User: The target is an EthD domain-containing protein from Skermanella.

Target sequence: MFTLALLLYRKPGTSTQEYQTYWHDVHGPIAAKIPGLKGYVQLHGQPDAEGNLPVDGIAQLTFDSEDAMKAGFGSPEGKAALDDVANFADTSRLVSVPVNPRTIV

Starting nanobody, numbered sequentially along its chain: EVQLVESGGGLVQPGRSLTLSCAASGFSFSDNYAGWYRQAPGKQRELVAAIFYETISYADSVKGRFTISRDNAKNSIYLQMNSLRPEDTALYYCAALVFIDGVMRFYWGQGTQVTVSS

Here is the predicted structure of the unmutated complex.
């Protein structure tokens, strides 16, 4: 299994609600079509009382292998998902890192 | 080291054309999602055109006027901008999503200014 964690930040000037609604309702179904995607979890940030967040969200994407991940993103569906990121997230701050999820409970 | 260097911006009159160029080192455009983004003053950065393998896409506002292309031998991408309008005025960035040592990250050039005015 190969899992990526993507750190996401909302576009400047958009509300948290606008960002979360688009990510879940519009982007989510687009990204779900990526071939070979075995797991997709959206971790939506919960702002503090002042509306502040250090990271607006984290996406977890799981594939069978690194090669499967590369093939998925290299497909037309993968490209469509990557194109759509600019519609809700600050692409200048986007970063991903491979992770090993460990469930304790 | 990943580097992206844009060139070709300038001041032009409405209805004219420009070609932007972006040369890359440290990765190949043939293997990586890449494209052109723009940011007008006081606006958010937006995708203009993207290429990944054989698949190309454009923002609706530029379809039919702009063309992205890739030259793998020169490891470069281009943006042909025809029928330029004042609303195309922006700082244009070349960007690529590059996968190195298990990490995937957007890399950005410094930008090239395009100004469309009478």
């Amino acid at each position: 299994m190969f899992t990526l964690a993507l750190l996401l930040y909302r576009k400047p000037g958009t509300s948290t609600q606008e960002y979360q609604t688009y990510w879940h309702d519009v982007h989510g179904p687009i990204a779900a079509k990526i071939p070979g995607l075995k797991g997709y979890v959206q971790l939506h940030g919960q702002p503090d009382a002042e509306g502040n967040l250090p990271v607006d969200g984290i996406a977890q994407l799981t594939f069978d292998s690194e090669d499967a991940m590369k093939a998925g993103f290299g497909s037309p569906e993968g490209k469509a998902a990557l194109d759509d990121v600019a519609n809700f997230a600050d692409t200048s701050r986007l970063v991903s890192v491979p992770v090993n999820p460990r469930t304790i409970v | 080291e990943v580097q992206l260097v844009e060139s070709g911006g300038g001041l032009v009159q409405p209805g004219r054309s420009l070609t932007l160029s972006c040369a890359a080192s440290g990765f190949s455009f043939s293997d990586n999602y890449a494209g052109w983004y723009r940011q007008a003053p006081g606006k958010q950065r937006e995708l203009v055109a993207a290429i990944f393998y054989e698949t190309i896409s454009y923002a609706d506002s530029v379809k039919g006027r702009f063309t992205i292309s890739r030259d793998n031998a020169k490891n470069s991408i281009y943006l042909q901008m025809n029928s330029l309008r004042p609303e195309d005025t922006a700082l244009y960035y070349c960007a690529a999503l590059v996968f190195i040592d298990g990490v995937m990250r957007f890399y950005w050039g410094q930008g090239t200014q395009v100004t469309v005015s009478s």

All structures and binding outcomes here are computed predictions, not measurements.

In the binder's CDR3, F106 grazes target T91 and L94. How does F106Q affect the thermodynamic favourability of binding?

Expert: It is predicted to drop sharply, and no reliable binding pose emerges. Light as its contacts are, the ring may provide nonpolar cover or loop support that glutamine cannot.

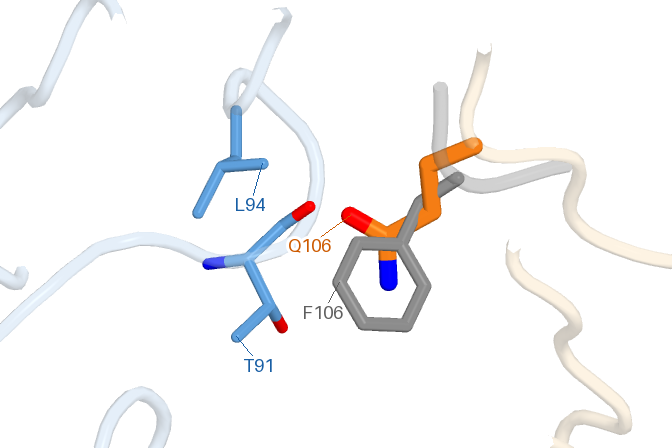
F106Q overlaid on the baseline pose, with the old side chain gray, the new one orange, and target T91 and L94 blue. In every panel, a dashed line is a polar contact in that particular model; the text counts only contacts that most of the models share.

User: Y33 in CDR1 lies against target K79, L82 and D83, and hydrogen-bonds to D83. Would Y33R outcompete the starting baseline?

Expert: No, it is predicted to lose badly, with no dependable pose. Arginine could in principle pair with D83, but probably fits poorly beside the positive K79 and nonpolar L82.

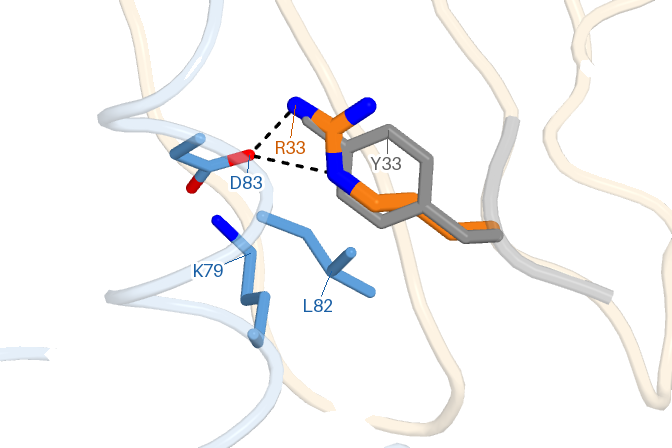
Y33R with target K79, L82 and D83.

User: Does replacing that same tyrosine through Y33N bring about stronger binding?

Expert: No, predicted binding weakens greatly, and the binder's placement is uncertain. Asparagine can hydrogen-bond, but is likely too short to reach D83 while covering K79 and L82.

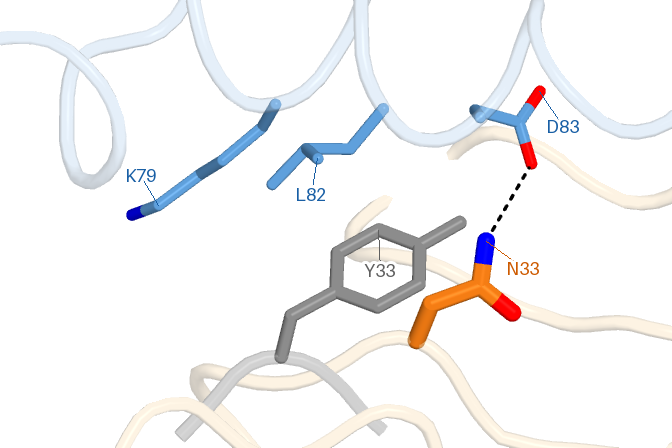
Y33N with target K79, L82 and D83.

User: M104 in CDR3 rests on target S96, and their backbones share a hydrogen bond. What happens to binding with M104H?

Expert: It likely goes down, and no trustworthy pose is found. Histidine has the same backbone groups, so the cause may be its rigid, polar ring replacing a flexible, nonpolar chain.

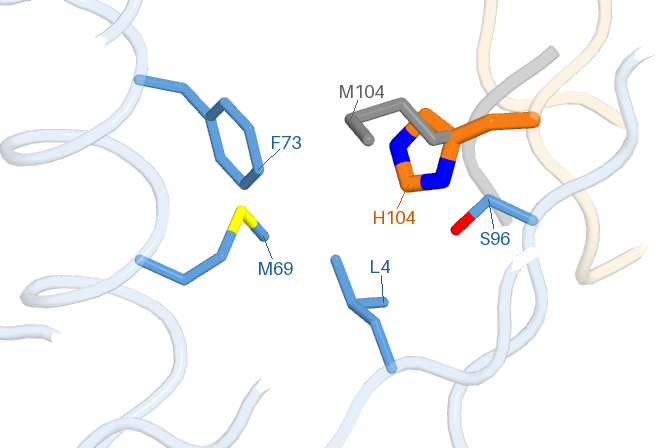
M104H with target L4, M69, F73 and S96.

User: T55 in CDR2 touches target K79. How does T55A affect the favourability of binding?

Expert: It is predicted to be essentially unaffected, so the baseline keeps T55. Alanine still touches K79, suggesting that the threonine hydroxyl contributes little.

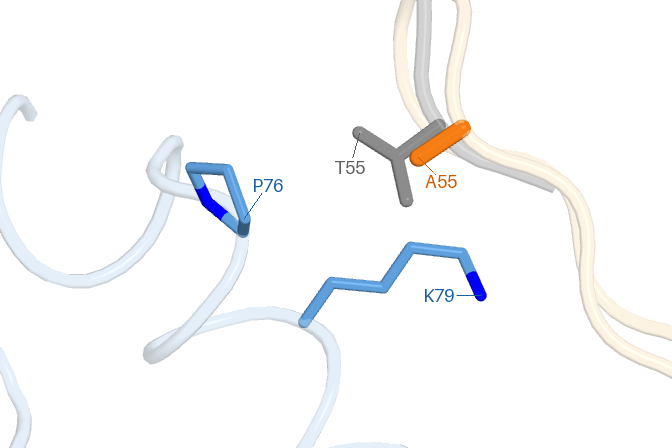
T55A with target P76 and K79.

User: S57 in CDR2 hydrogen-bonds to target K79 and D83. Would S57Y outcompete the baseline?

Expert: No, it is expected to lose by a wide margin, and it cannot be placed reliably. Tyrosine probably crowds a spot where serine's short reach suits both charged partners.

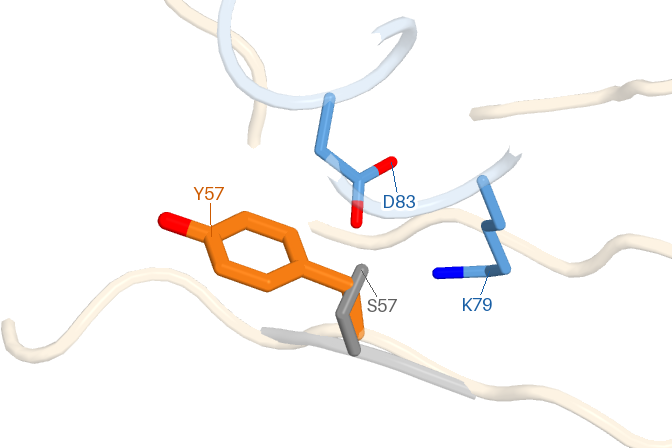
S57Y overlaid on the baseline pose, with target K79 and D83.

User: F52 in CDR2 sits against target F73, G74, K79 and L82. Does F52L strengthen binding?

Expert: Yes, stronger binding is predicted, and F52L joins the baseline. Leucine retains only the G74 and K79 contacts. Losing contacts does not explain a gain, though a smaller nonpolar side chain may settle more comfortably against this helical surface.

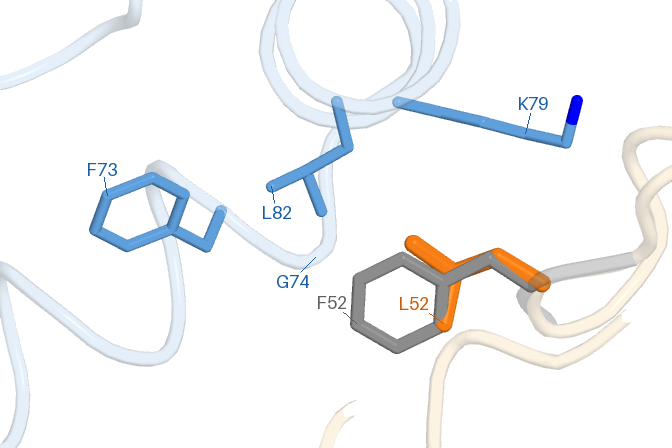
F52L with target F73, G74, K79 and L82.

User: G102 in CDR3 only brushes target S96, V97 and P98. What happens to binding with G102F?

Expert: It is predicted to go down, so the mutation is dropped. The ring leans on P98, but perhaps that does not repay putting nonpolar bulk near the target's acidic E66.

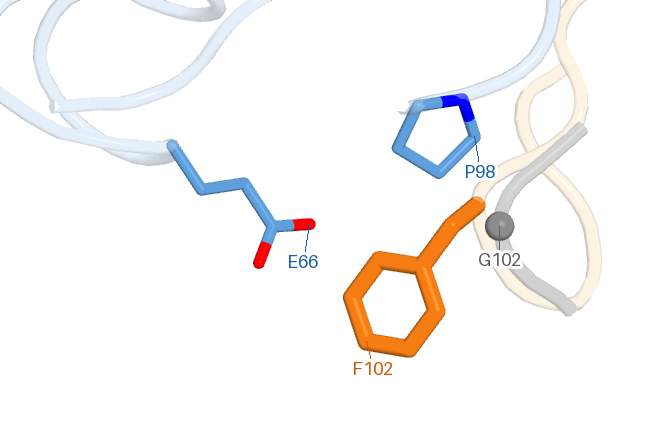
G102F with target E66 and P98.

User: With L52 in place, binder Y33 still lies on target K79, L82 and D83, and bonds to both the side chain and backbone of D83. How does Y33R affect favourability in this round?

Expert: It falls steeply in the prediction, again without a reliable pose. Tyrosine's combination of ring and hydroxyl seems to matter in this background too.

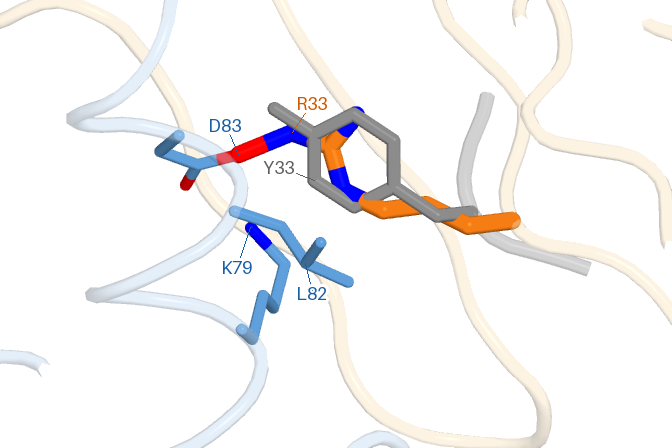
Y33R beside target K79, L82 and D83.

User: Back at binder G102, with its faint contact along target S96 to P98, would G102R outcompete the baseline?

Expert: Yes, the prediction is that it would, and G102R is carried forward. Arginine rests on P98, as phenylalanine does, but also forms a salt bridge with target E66. That contrast suggests the benefit comes from complementary charge more than from filling space.

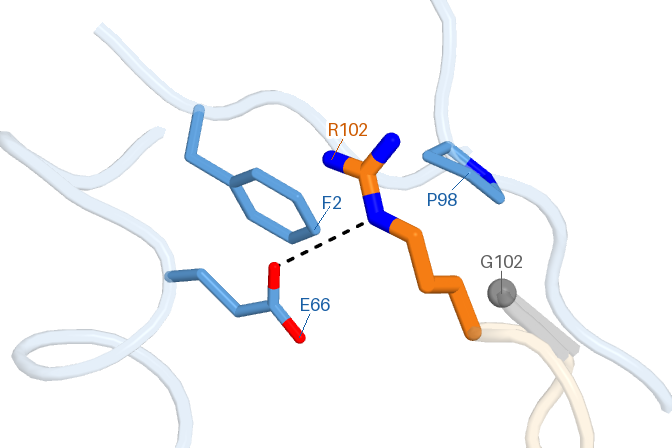
G102R with target F2, E66 and P98.

User: Binder T55 still contacts target K79. Does T55S bring about stronger binding?

Expert: No, predicted binding roughly matches the baseline, which is retained. Serine keeps the K79 contact, so threonine's methyl group appears dispensable.

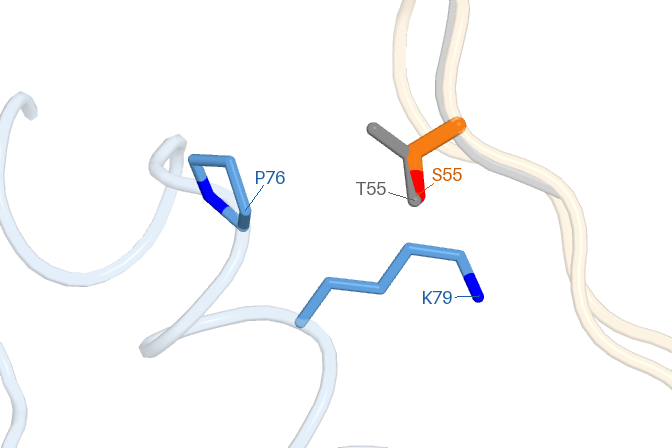
T55S with target P76 and K79.

User: Binder S57 still bonds to target K79 and D83. What happens with S57Y now that L52 and R102 are present?

Expert: Modelled binding plunges, with no convincing pose. The gains elsewhere apparently cannot offset a large ring at this small polar site.

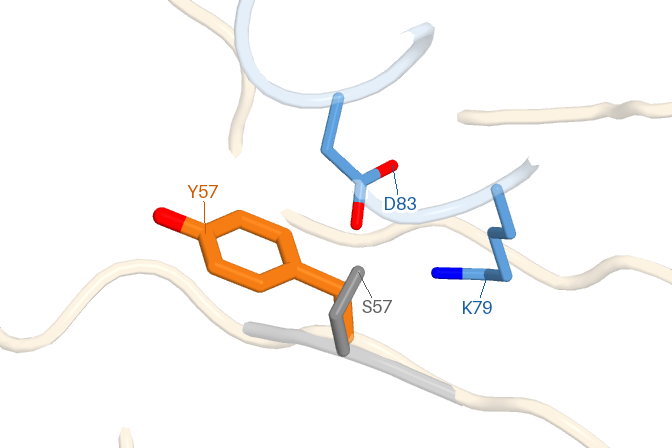
S57Y laid onto the baseline pose beside target K79 and D83.

User: F99 in CDR3 rests against target M69. How does F99Y affect the favourability of binding?

Expert: It is predicted to rise, and F99Y enters the baseline. Tyrosine contacts target E66, M69 and K70 and hydrogen-bonds to E66. Meanwhile, binder R102 loses its salt bridge to E66, and binder M104 shifts its packing from target S96 to M69. The hydroxyl plausibly helps by adding a polar anchor while the ring keeps its nonpolar contact.

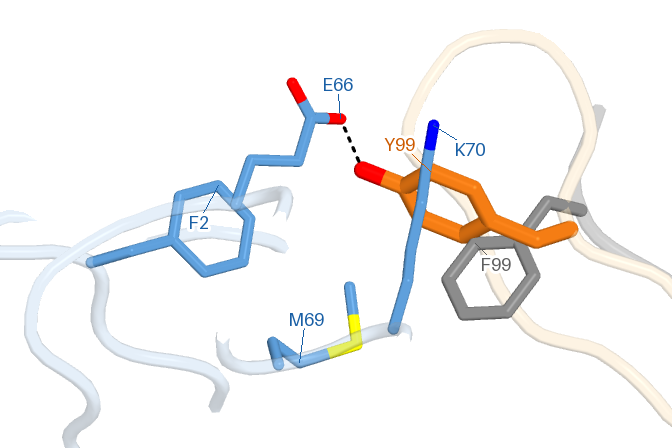
F99Y with target F2, E66, M69 and K70.

User: V98 in CDR3 makes no consistent contact with the target. Would V98L outcompete the baseline?

Expert: Yes, it is expected to, so V98L is kept. Leucine has no steady contact either, but the salt bridge between binder R102 and target E66 returns. The effect may be indirect, with altered packing inside the nanobody positioning the loop better.

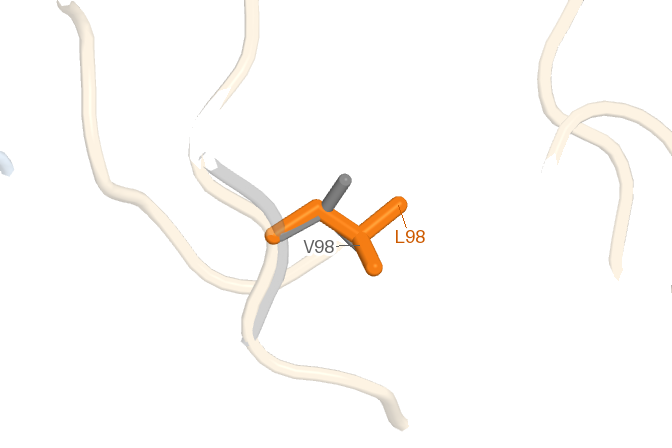
V98L, with no target residue close enough to be drawn.

User: I56 in CDR2 just skims target K79. Does I56T strengthen binding?

Expert: No, computed binding is about level, and I56 stays. Threonine also only skims K79, so this side chain probably matters little to the interface.

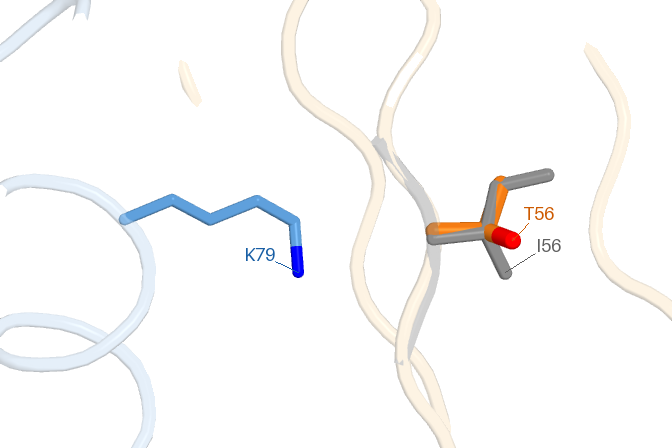
I56T with target K79.

User: What happens if binder T55, still against target K79, takes the T55S mutation in the current baseline?

Expert: Binding likely stays put, and so does the baseline. The modelled K79 contact persists, consistent with a position that accepts several small side chains.

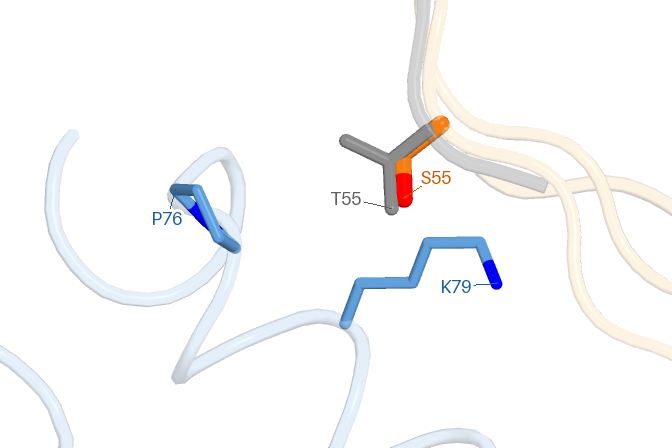
T55S beside target P76 and K79.

User: Binder F106 now sits against target T91. How does F106R affect favourability?

Expert: It is predicted to fall a long way. Arginine still contacts T91, but binder R102 loses its salt bridge to target E66. Since glutamine also fares badly here, the nonpolar ring may help hold CDR3 in shape.

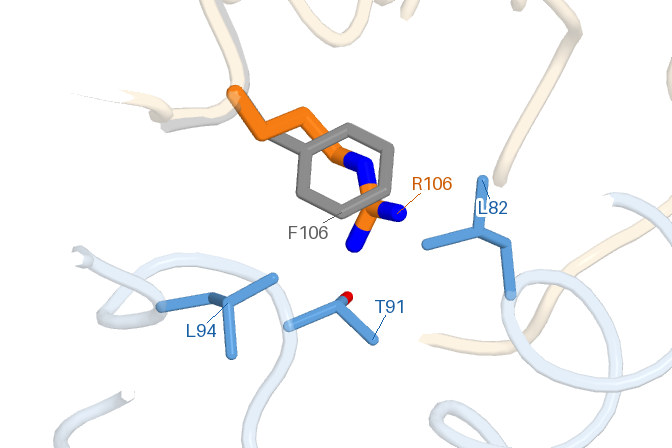
F106R with target L82, T91 and L94.

User: Would S57H, replacing the binder serine bonded to target K79 and D83, outcompete the baseline?

Expert: No, it is predicted to lose, so S57 stays. Histidine touches D83 but makes neither hydrogen bond. Like tyrosine, it is probably too large to reproduce serine's geometry.

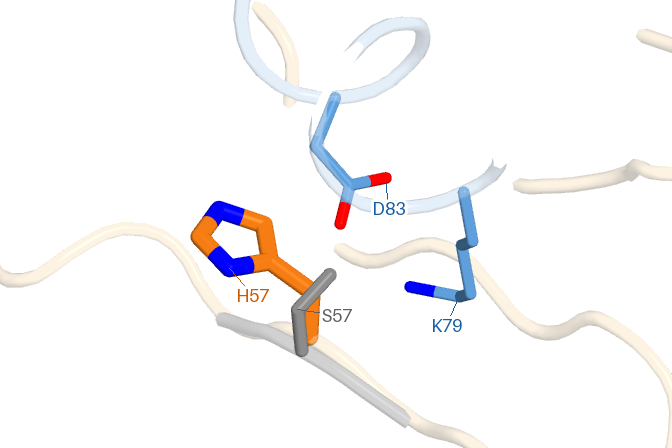
S57H with target K79 and D83.

User: Which design comes out best overall?

Expert: The one carrying F52L, V98L, F99Y and G102R, which is predicted to bind far better than the start and has a confidently modelled interface.

Its sequence: EVQLVESGGGLVQPGRSLTLSCAASGFSFSDNYAGWYRQAPGKQRELVAAILYETISYADSVKGRFTISRDNAKNSIYLQMNSLRPEDTALYYCAALLYIDRVMRFYWGQGTQVTVSS

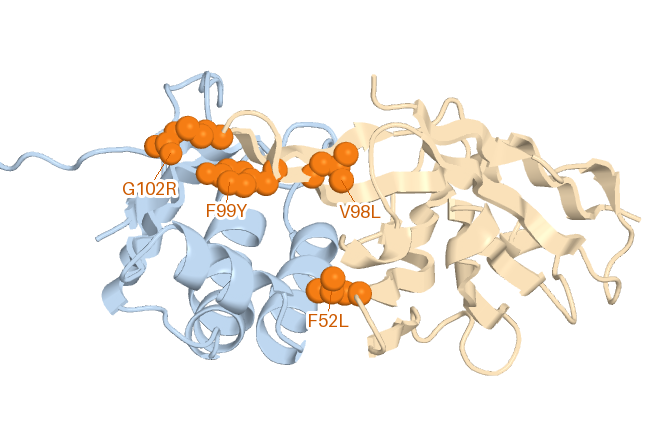
The whole final complex, with the target pale blue, the binder pale orange, and the side chains that differ from the start as orange spheres.

User: What does this target want from a binder?

Expert: Against the target helix bearing K79, L82 and D83, the predictions favor tyrosine at binder position 33 for packing and hydrogen bonding, a small serine at 57, and leucine over phenylalanine at 52. Near target E66 and M69, they favor a hydrogen-bonding tyrosine at binder position 99, a positive arginine at 102, and a flexible methionine at 104, whose backbone pairs with target S96.

Binder L98 and F106 are also preferred, possibly as nonpolar support for CDR3, while positions 55 and 56 tolerate the small replacements tried. Framework residues contribute untested contacts, including Q44 with target K11 and P12, and W108 with target T91 and S92.

In the binder, the predictions argue against arginine or asparagine at 33, bulky rings at 57, phenylalanine at 102, histidine at 104, and glutamine or arginine at 106.